# Designing a minibinder against a RelE/ParE family toxin

The target is a type II toxin-antitoxin system RelE/ParE family toxin from unclassified Candidatus Altiarchaeales.

Target sequence: MFTIIPGPGAKKFLKNLNKKIRERILNKIRGLSENPRPIGSIKVVGEKDTYRIRIGDYRVLYEIYYDREIILVAKIDRRDRIYG

Starting binder sequence: SKEEIERMTRELESALREYLKLEREGKADKAVALRIYRELQKAKQKFSDYYGDDEDADVDEDGISFLFRFMNLEPHLKHILNQ

Predicted starting complex, target first:
């Protein structure tokens, strides 16, 4: 099982979320521990072992460190319309 | 206090690490895993007492870190206890 660690940007994003939405996102992230590349995950081109998944309106960017069995959740943002 | 939650969480992580080491040697006692699981529920209760339970309760970045650490501990313990 992979150990999942939040990076600073992910922590900042999650602390500003409503508790219910935060729990929903965390529950989906928990699944990465046993299946780090679930159906629907997208590899980020040009980055080593870096992937993105979608959880409702939110996107989660994460890096897999296979040798240490660690997943770093690097960034979470809200999938959004064109900015503005 | 936040310091108490940190101490409890560190102790849980250390205890699970030791349990898994013993398990690989065929020496693990599931009663110990059950005790660790119960202590995890106590740590989660301390977290809830400190940060609050309502929808708009504020958490800080340390709180987010605790939530991830609980998320790493609990599924492992549930798996052990369901065997």
């Amino acid at each position: 099982m992979f150990t999942i660690i939040p990076g600073p940007g992910a922590k900042k994003f999650l602390k500003n979320l409503n508790k219910k939405i935060r729990e929903r996102i965390l529950n989906k992230i928990r699944g990465l521990s046993e299946n780090p590349r679930p159906i629907g995950s997208i590899k980020v081109v040009g980055e080593k072992d870096t992937y993105r998944i979608r959880i409702g309106d939110y996107r989660v960017l994460y890096e897999i460190y296979y040798d240490r069995e660690i997943i770093l959740v690097a960034k979470i943002d809200r999938r959004d319309r064109i900015y503005g | 206090s936040k310091e108490e939650i940190e101490r409890m969480t560190r102790e849980l992580e250390s205890a699970l690490r030791e349990y898994l080491k013993l398990e690989r040697e065929g020496k693990a006692d599931k009663a110990v895993a059950l005790r660790i699981y119960r202590e995890l529920q106590k740590a989660k209760q301390k977290f809830s007492d400190y940060y609050g339970d309502d929808e708009d309760a504020d958490v800080d970045e340390d709180g987010i870190s605790f939530l991830f650490r609980f998320m790493n501990l609990e599924p492992h313990l549930k798996h052990i206890l369901n065997q």

All structures here are modeled complexes of target and binder, and every binding outcome is a prediction drawn from them.

## The binder's loop and third helix

The first step puts valine in place of the binder's Asp53, phenylalanine in place of Glu55 and alanine in place of Met71. Predicted binding is much weaker than for the starting design, which remains the reference. Asp53 and Glu55, both in a loop, give up a salt bridge and hydrogen bonds to the target's Lys19 and Lys20, and their hydrophobic replacements find no steady partner. In the third helix, Ala71 still meets target Arg30 but cannot reach Ile4 or Ile29.

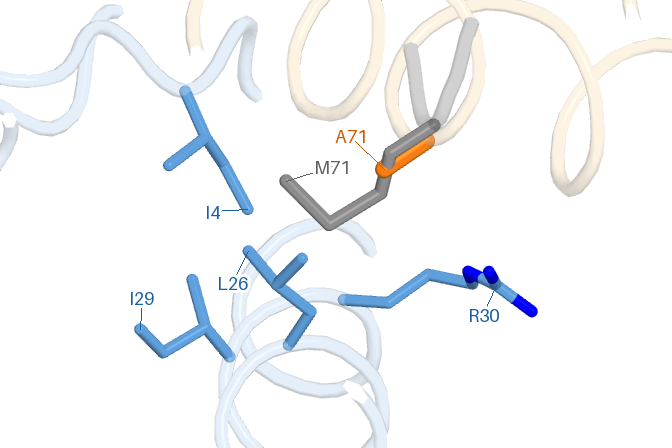
Alanine in place of Met71 near target Ile4, Leu26, Ile29 and Arg30, with the old side chain gray, the new one orange and target residues blue. Each close-up shows one of several predicted models, with close polar atoms joined by dashes; the description keeps to bonds found in a majority of the models.

Next come glutamate in place of Asp53, asparagine in place of Val59 and serine in place of Asn72, a set computed to be strongly unfavorable. Glu53 keeps the charge but only grazes target Lys19, and Asn59 loosens the contact with Lys15 and Arg22. Serine seems too short to reproduce Asn72's hydrogen bond to the backbone of target Ile4, on a strand.

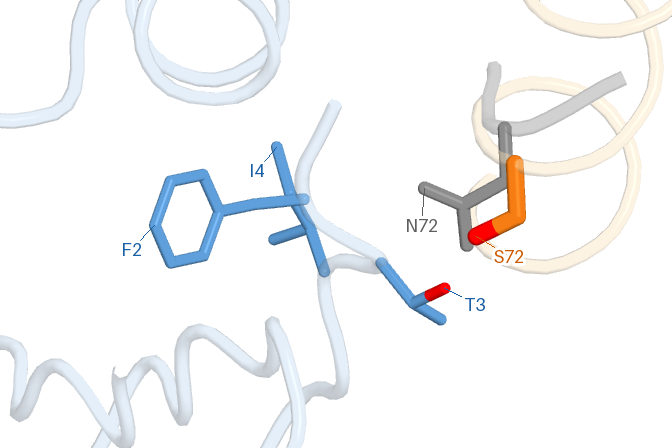
Serine in place of Asn72, beside target Phe2, Thr3 and Ile4.

With lysine in place of His76, glutamine in place of Lys78 and lysine in place of His79, predicted binding is stronger, and this design becomes the reference. Lys76 lies against target Met1 as the histidine did, and position 78 stays out of contact. Lys79 newly brushes target Met1 and Glu34. A long, positive side chain near that glutamate could help, though no swap is tested alone.

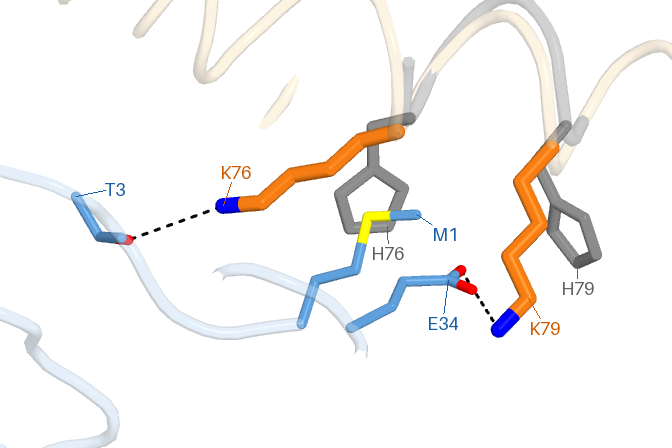
Lysines in place of His76 and His79, with target Met1, Thr3 and Glu34.

Leucine in place of Asp60, with glutamate in place of Asn72, is computed to be very unfavorable. The binder no longer settles into a reliable position, so there are no new contacts to read. Asp60 only skims target Lys15 in the reference, whereas Asn72 bonds to the backbone of Ile4. Glutamate lacks asparagine's side-chain hydrogen-bond donor, which may matter here.

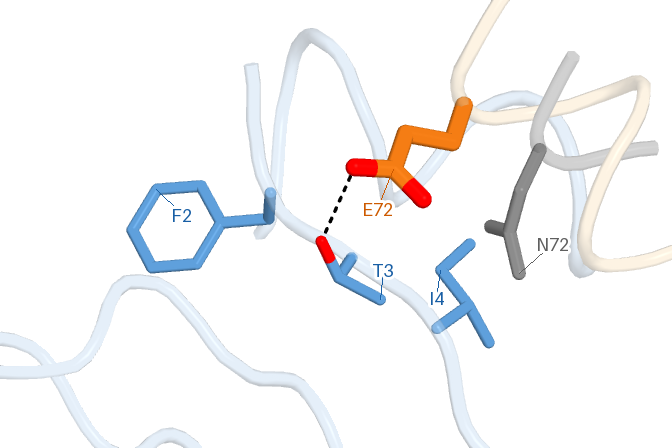
Glutamate in place of Asn72, near target Phe2, Thr3 and Ile4.

The following step has aspartate in place of Glu74 and phenylalanine in place of Gln78, and predicted binding is far weaker. Neither old residue has a steady partner. Asp74 gains a salt bridge with target Arg30, while Phe78 finds nothing. Elsewhere, the binder's Glu55 loses its bond to target Lys20 and Phe68 loses touch with Ile29, so the new bridge may come with a poorer overall fit.

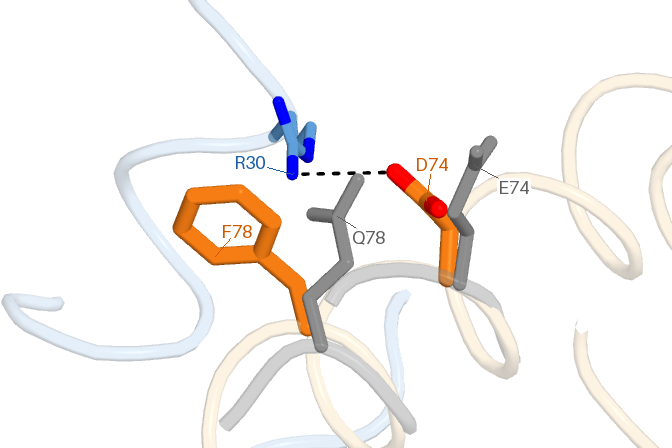
Aspartate in place of Glu74 and phenylalanine in place of Gln78, with target Arg30.

## Along the helix face

Alanine in place of Ile64, leucine in place of Phe68 and tryptophan in place of Asn72 together make predicted binding much weaker. The model cannot place this binder with confidence. In the reference, Ile64 rests against target Lys11, Leu14 and Lys15, and Phe68 fills a hydrophobic patch formed by Ile4, Pro6, Leu14, Leu26 and Ile29. Shrinking both while putting a bulky ring at 72 probably spoils the fit of the whole face.

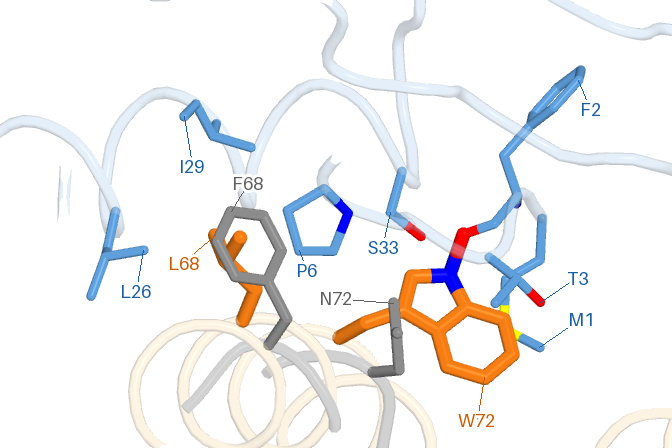
Leucine in place of Phe68 and tryptophan in place of Asn72, with target Met1, Phe2, Thr3, Pro6, Leu26, Ile29 and Ser33.

Alanine in place of Gly63, paired with leucine in place of Pro75, is computed to be favorable, and both carry forward into the reference. The contacts do not explain the gain: position 63 has no steady partner, and Leu75 meets target Met1 and Arg30 just as proline did. Alanine and leucine both suit a helix better than the residues they replace, so a steadier helix is a reasonable guess.

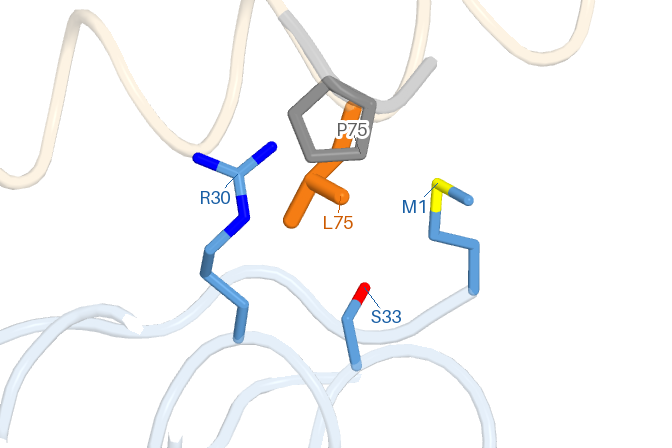
Leucine in place of Pro75, with target Met1, Arg30 and Ser33.

Then come glutamate in place of Asp60, leucine in place of Ile64 and histidine in place of Leu67. Predicted binding is much weaker. Leu64 keeps isoleucine's partners, but Glu60 drifts from target Lys15 and the more polar His67 leaves target Leu26. The binder's Glu55 also loses its hydrogen bonds, and a new salt bridge from Glu61 to target Lys11 evidently does not compensate.

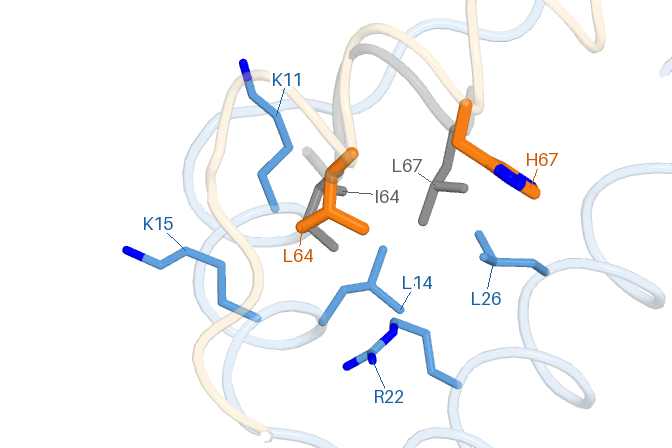
Leucine in place of Ile64 and histidine in place of Leu67, with target Lys11, Leu14, Lys15, Arg22 and Leu26.

A step with tryptophan in place of Phe68 and isoleucine in place of Lys79 is computed to be strongly unfavorable. The larger ring keeps phenylalanine's partners and adds target Ile5 and Val73, but the binder's Glu61 comes away from Lys11 and Lys15. Ile79 still touches target Met1, yet cannot form the salt bridge that Lys79 now makes with Glu34.

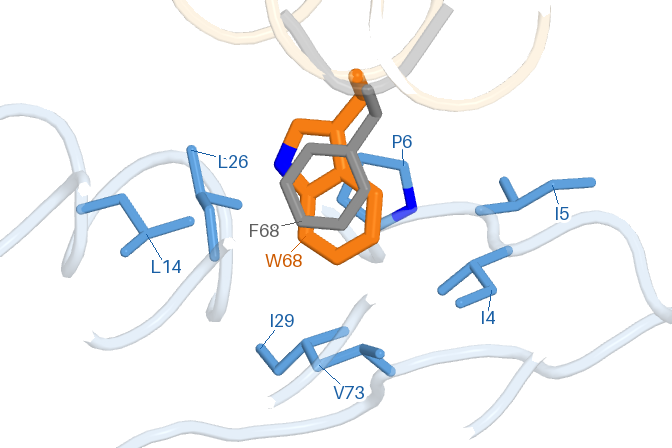
Tryptophan in place of Phe68, among target Ile4, Ile5, Pro6, Leu14, Leu26, Ile29 and Val73.

Tryptophan in place of Phe68 returns, now with tyrosine in place of Asp53, and predicted binding is again far weaker. Tyr53 keeps a backbone hydrogen bond to target Lys19 but gives up the salt bridge. Glu61 once more separates from target Lys11 and Lys15. That recurrence suggests the bigger ring wedges the helix away, although both designs carry a second swap.

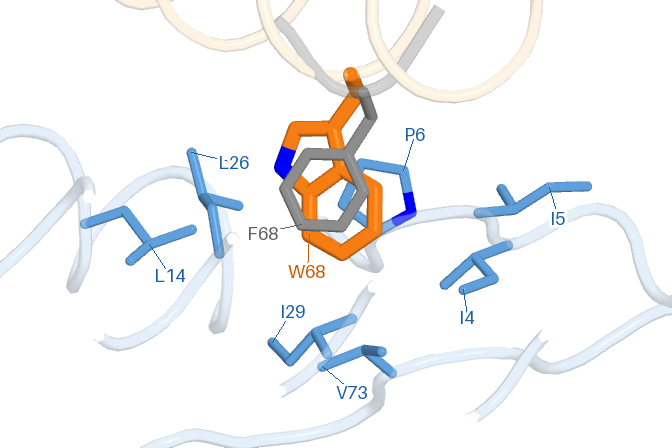
Tryptophan in place of Phe68, with target Ile4, Ile5, Pro6, Leu14, Leu26, Ile29 and Val73.

For glutamine in place of Met71 and leucine in place of Asn72, the computed effect is very unfavorable. Gln71 bonds to the backbone of target Leu26 but abandons methionine's hydrophobic contact with Ile4. Leu72 touches target Met1 and Thr3, with no polar group for the Ile4 backbone. The binder's Lys76 also loses a hydrogen bond it makes to target Thr3 in the reference.

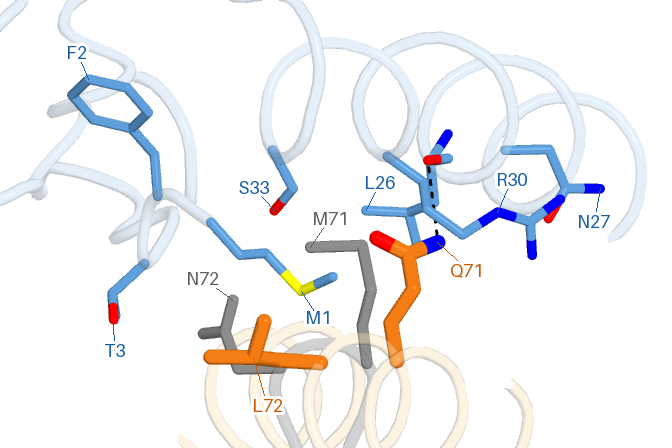
Glutamine in place of Met71 and leucine in place of Asn72, with target Met1, Phe2, Thr3, Leu26, Asn27, Arg30 and Ser33.

## Between the loop and the helix's far end

With tyrosine in place of Glu55 and arginine in place of Leu75, predicted binding is weaker. Tyr55 leans on target Lys19 without glutamate's hydrogen bonds to Lys19 and Lys20. Arg75 gains a salt bridge with target Glu34 but also sits close to Arg30, where repulsion may offset the gain.

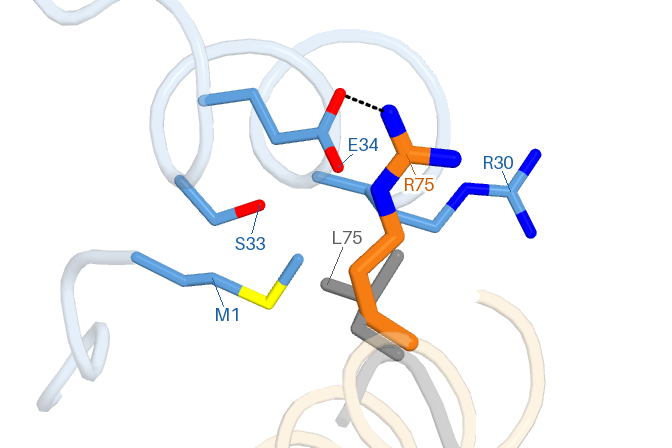
Arginine in place of Leu75, with target Met1, Arg30, Ser33 and Glu34.

Proline in place of Glu55, tyrosine in place of Glu61 and tyrosine in place of Phe68 are computed to be highly unfavorable together. The loop forms new hydrogen bonds to target Asn18, but the binder's Asp53 loses Lys19 altogether. Tyr61 extends to target Lys12 while removing a negative charge from among lysines. Tyr68 picks up target Ile5 and loses Ile29, perhaps because its hydroxyl suits the hydrophobic patch poorly.

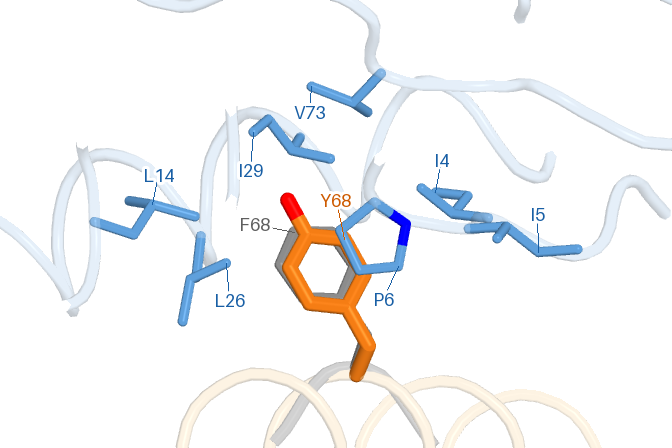
Tyrosine in place of Phe68, with target Ile4, Ile5, Pro6, Leu14, Leu26, Ile29 and Val73.

Predicted binding is also much weaker with lysine in place of Glu61 and arginine in place of Leu67. Lys61 hardly reaches target Lys11 and Lys15, glutamate's former partners. Arg67 trades the contact with target Leu26 for a salt bridge to Glu23, and lands near Arg22. Both swaps bring positive charge to a largely positive surface, a likely cost.

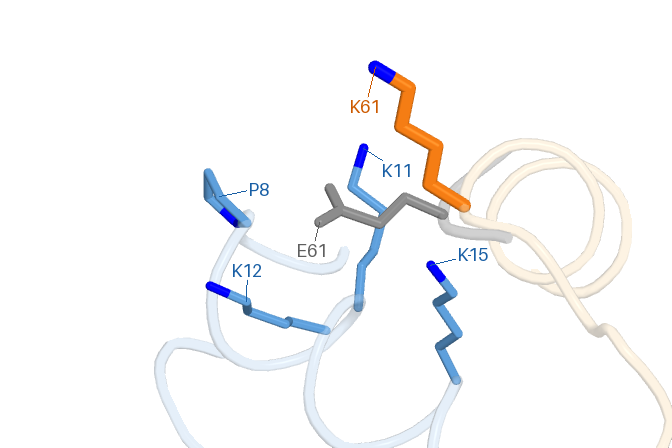
Lysine in place of Glu61, with target Pro8, Lys11, Lys12 and Lys15.

Tryptophan in place of Leu67, alanine in place of Phe68 and histidine in place of Lys76 give far weaker predicted binding. Trp67 keeps target Leu26, but Ala68 touches only Pro6, apparently leaving most of the hydrophobic patch unfilled. His76 loses the hydrogen bond to target Thr3, and the loop's hold on Lys19 and Lys20 loosens too.

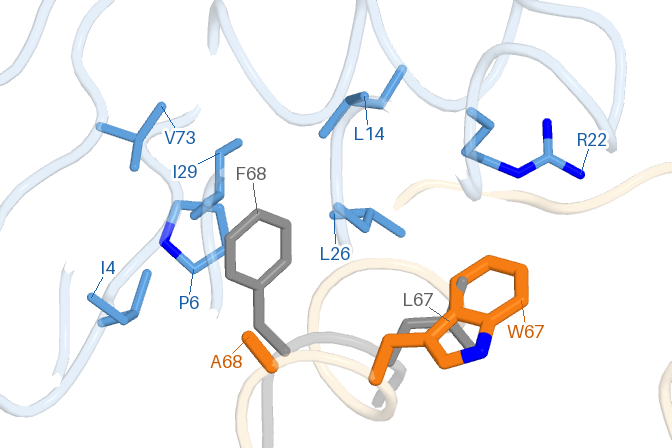
Alanine in place of Phe68 and tryptophan in place of Leu67, with target Ile4, Pro6, Leu14, Arg22, Leu26, Ile29 and Val73.

Another step combines alanine in place of Glu55, glycine in place of Val59 and phenylalanine in place of Leu75, and is computed to be strongly unfavorable. Ala55 lets go of target Lys19 and Lys20. Gly59 makes a backbone hydrogen bond to target Lys15 but has no side chain to lay against it. Phe75 keeps target Met1 while shifting from Arg30 toward Ser33 and Glu34.

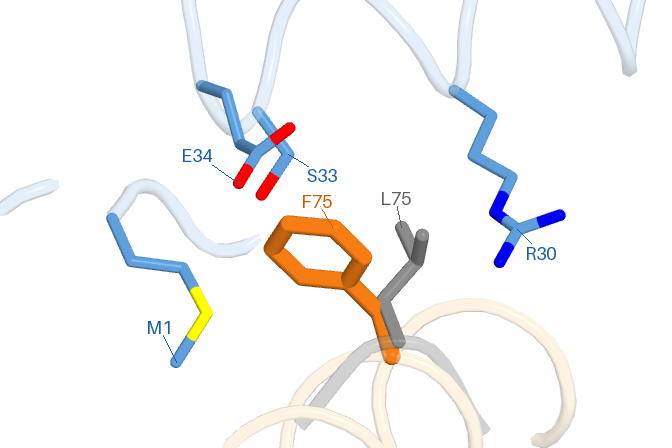
Phenylalanine in place of Leu75, with target Met1, Arg30, Ser33 and Glu34.

With glutamate in place of Asp53, arginine in place of Glu61 and leucine in place of Phe68, predicted binding is much weaker. Glu53 again misses the salt bridge with target Lys19, suggesting that length matters as well as charge. Arg61 keeps glutamate's partners but brings like charge near target Lys12. The smaller Leu68 no longer reaches target Leu14 or Ile29.

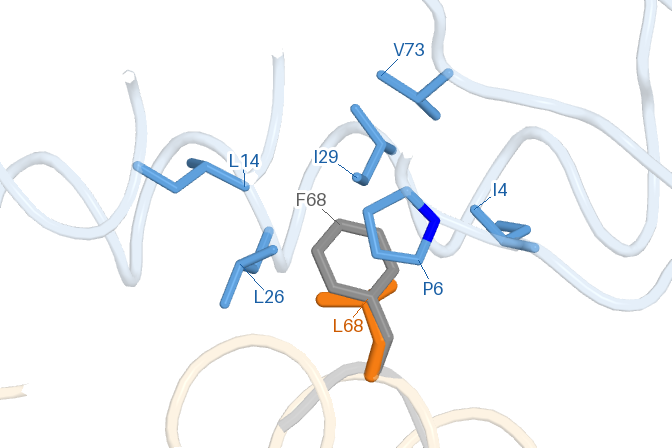
Leucine in place of Phe68, with target Ile4, Pro6, Leu14, Leu26, Ile29 and Val73.

## What the target asks of a binder

The best design carries Ala63, Leu75, Lys76, Gln78 and Lys79. Its predicted binding is far stronger than the starting design's, and its interface is modeled with confidence.

Final binder sequence: SKEEIERMTRELESALREYLKLEREGKADKAVALRIYRELQKAKQKFSDYYGDDEDADVDEDAISFLFRFMNLELKLQKILNQ

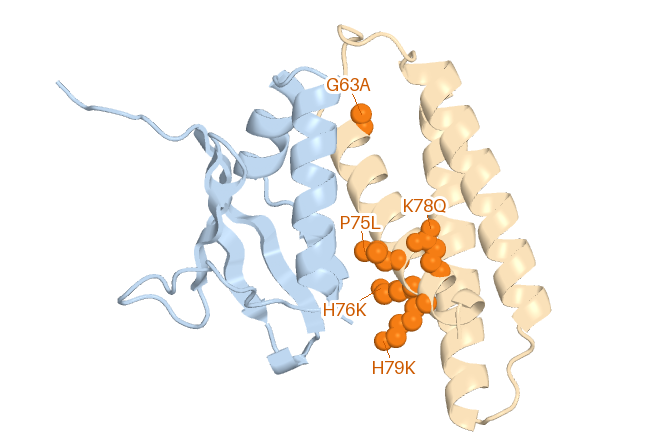
The final complex, with the target pale blue, the binder pale orange and side chains that differ from the start as orange spheres.

Since swaps always come in groups, each positional preference is an inference. The predictions favor a hydrophobic helix face centered on the binder's Phe68, which spans target Ile4, Pro6, Leu14, Leu26 and Ile29, with Ile64, Leu67 and Met71 around it. Beside these, they favor asparagine at 72 to bond to the target's Ile4 backbone.

Facing the target's lysines, the models prefer Asp53 for the salt bridge to Lys19, Glu55 for hydrogen bonds to Lys19 and Lys20, Val59 against Lys15, and Glu61 beside Lys11 and Lys15. They also favor helix-friendly residues at 63 and 75, and lysines at 76 and 79 that reach target Met1, Thr3 and Glu34.

The predictions argue against a larger, smaller or more polar side chain at 68, positive charge at 61 or 67, and the loss of the loop's acidic residues. Added contacts are not enough when they cost the binder its hold on the hydrophobic patch or on the target's Lys19 and Lys20.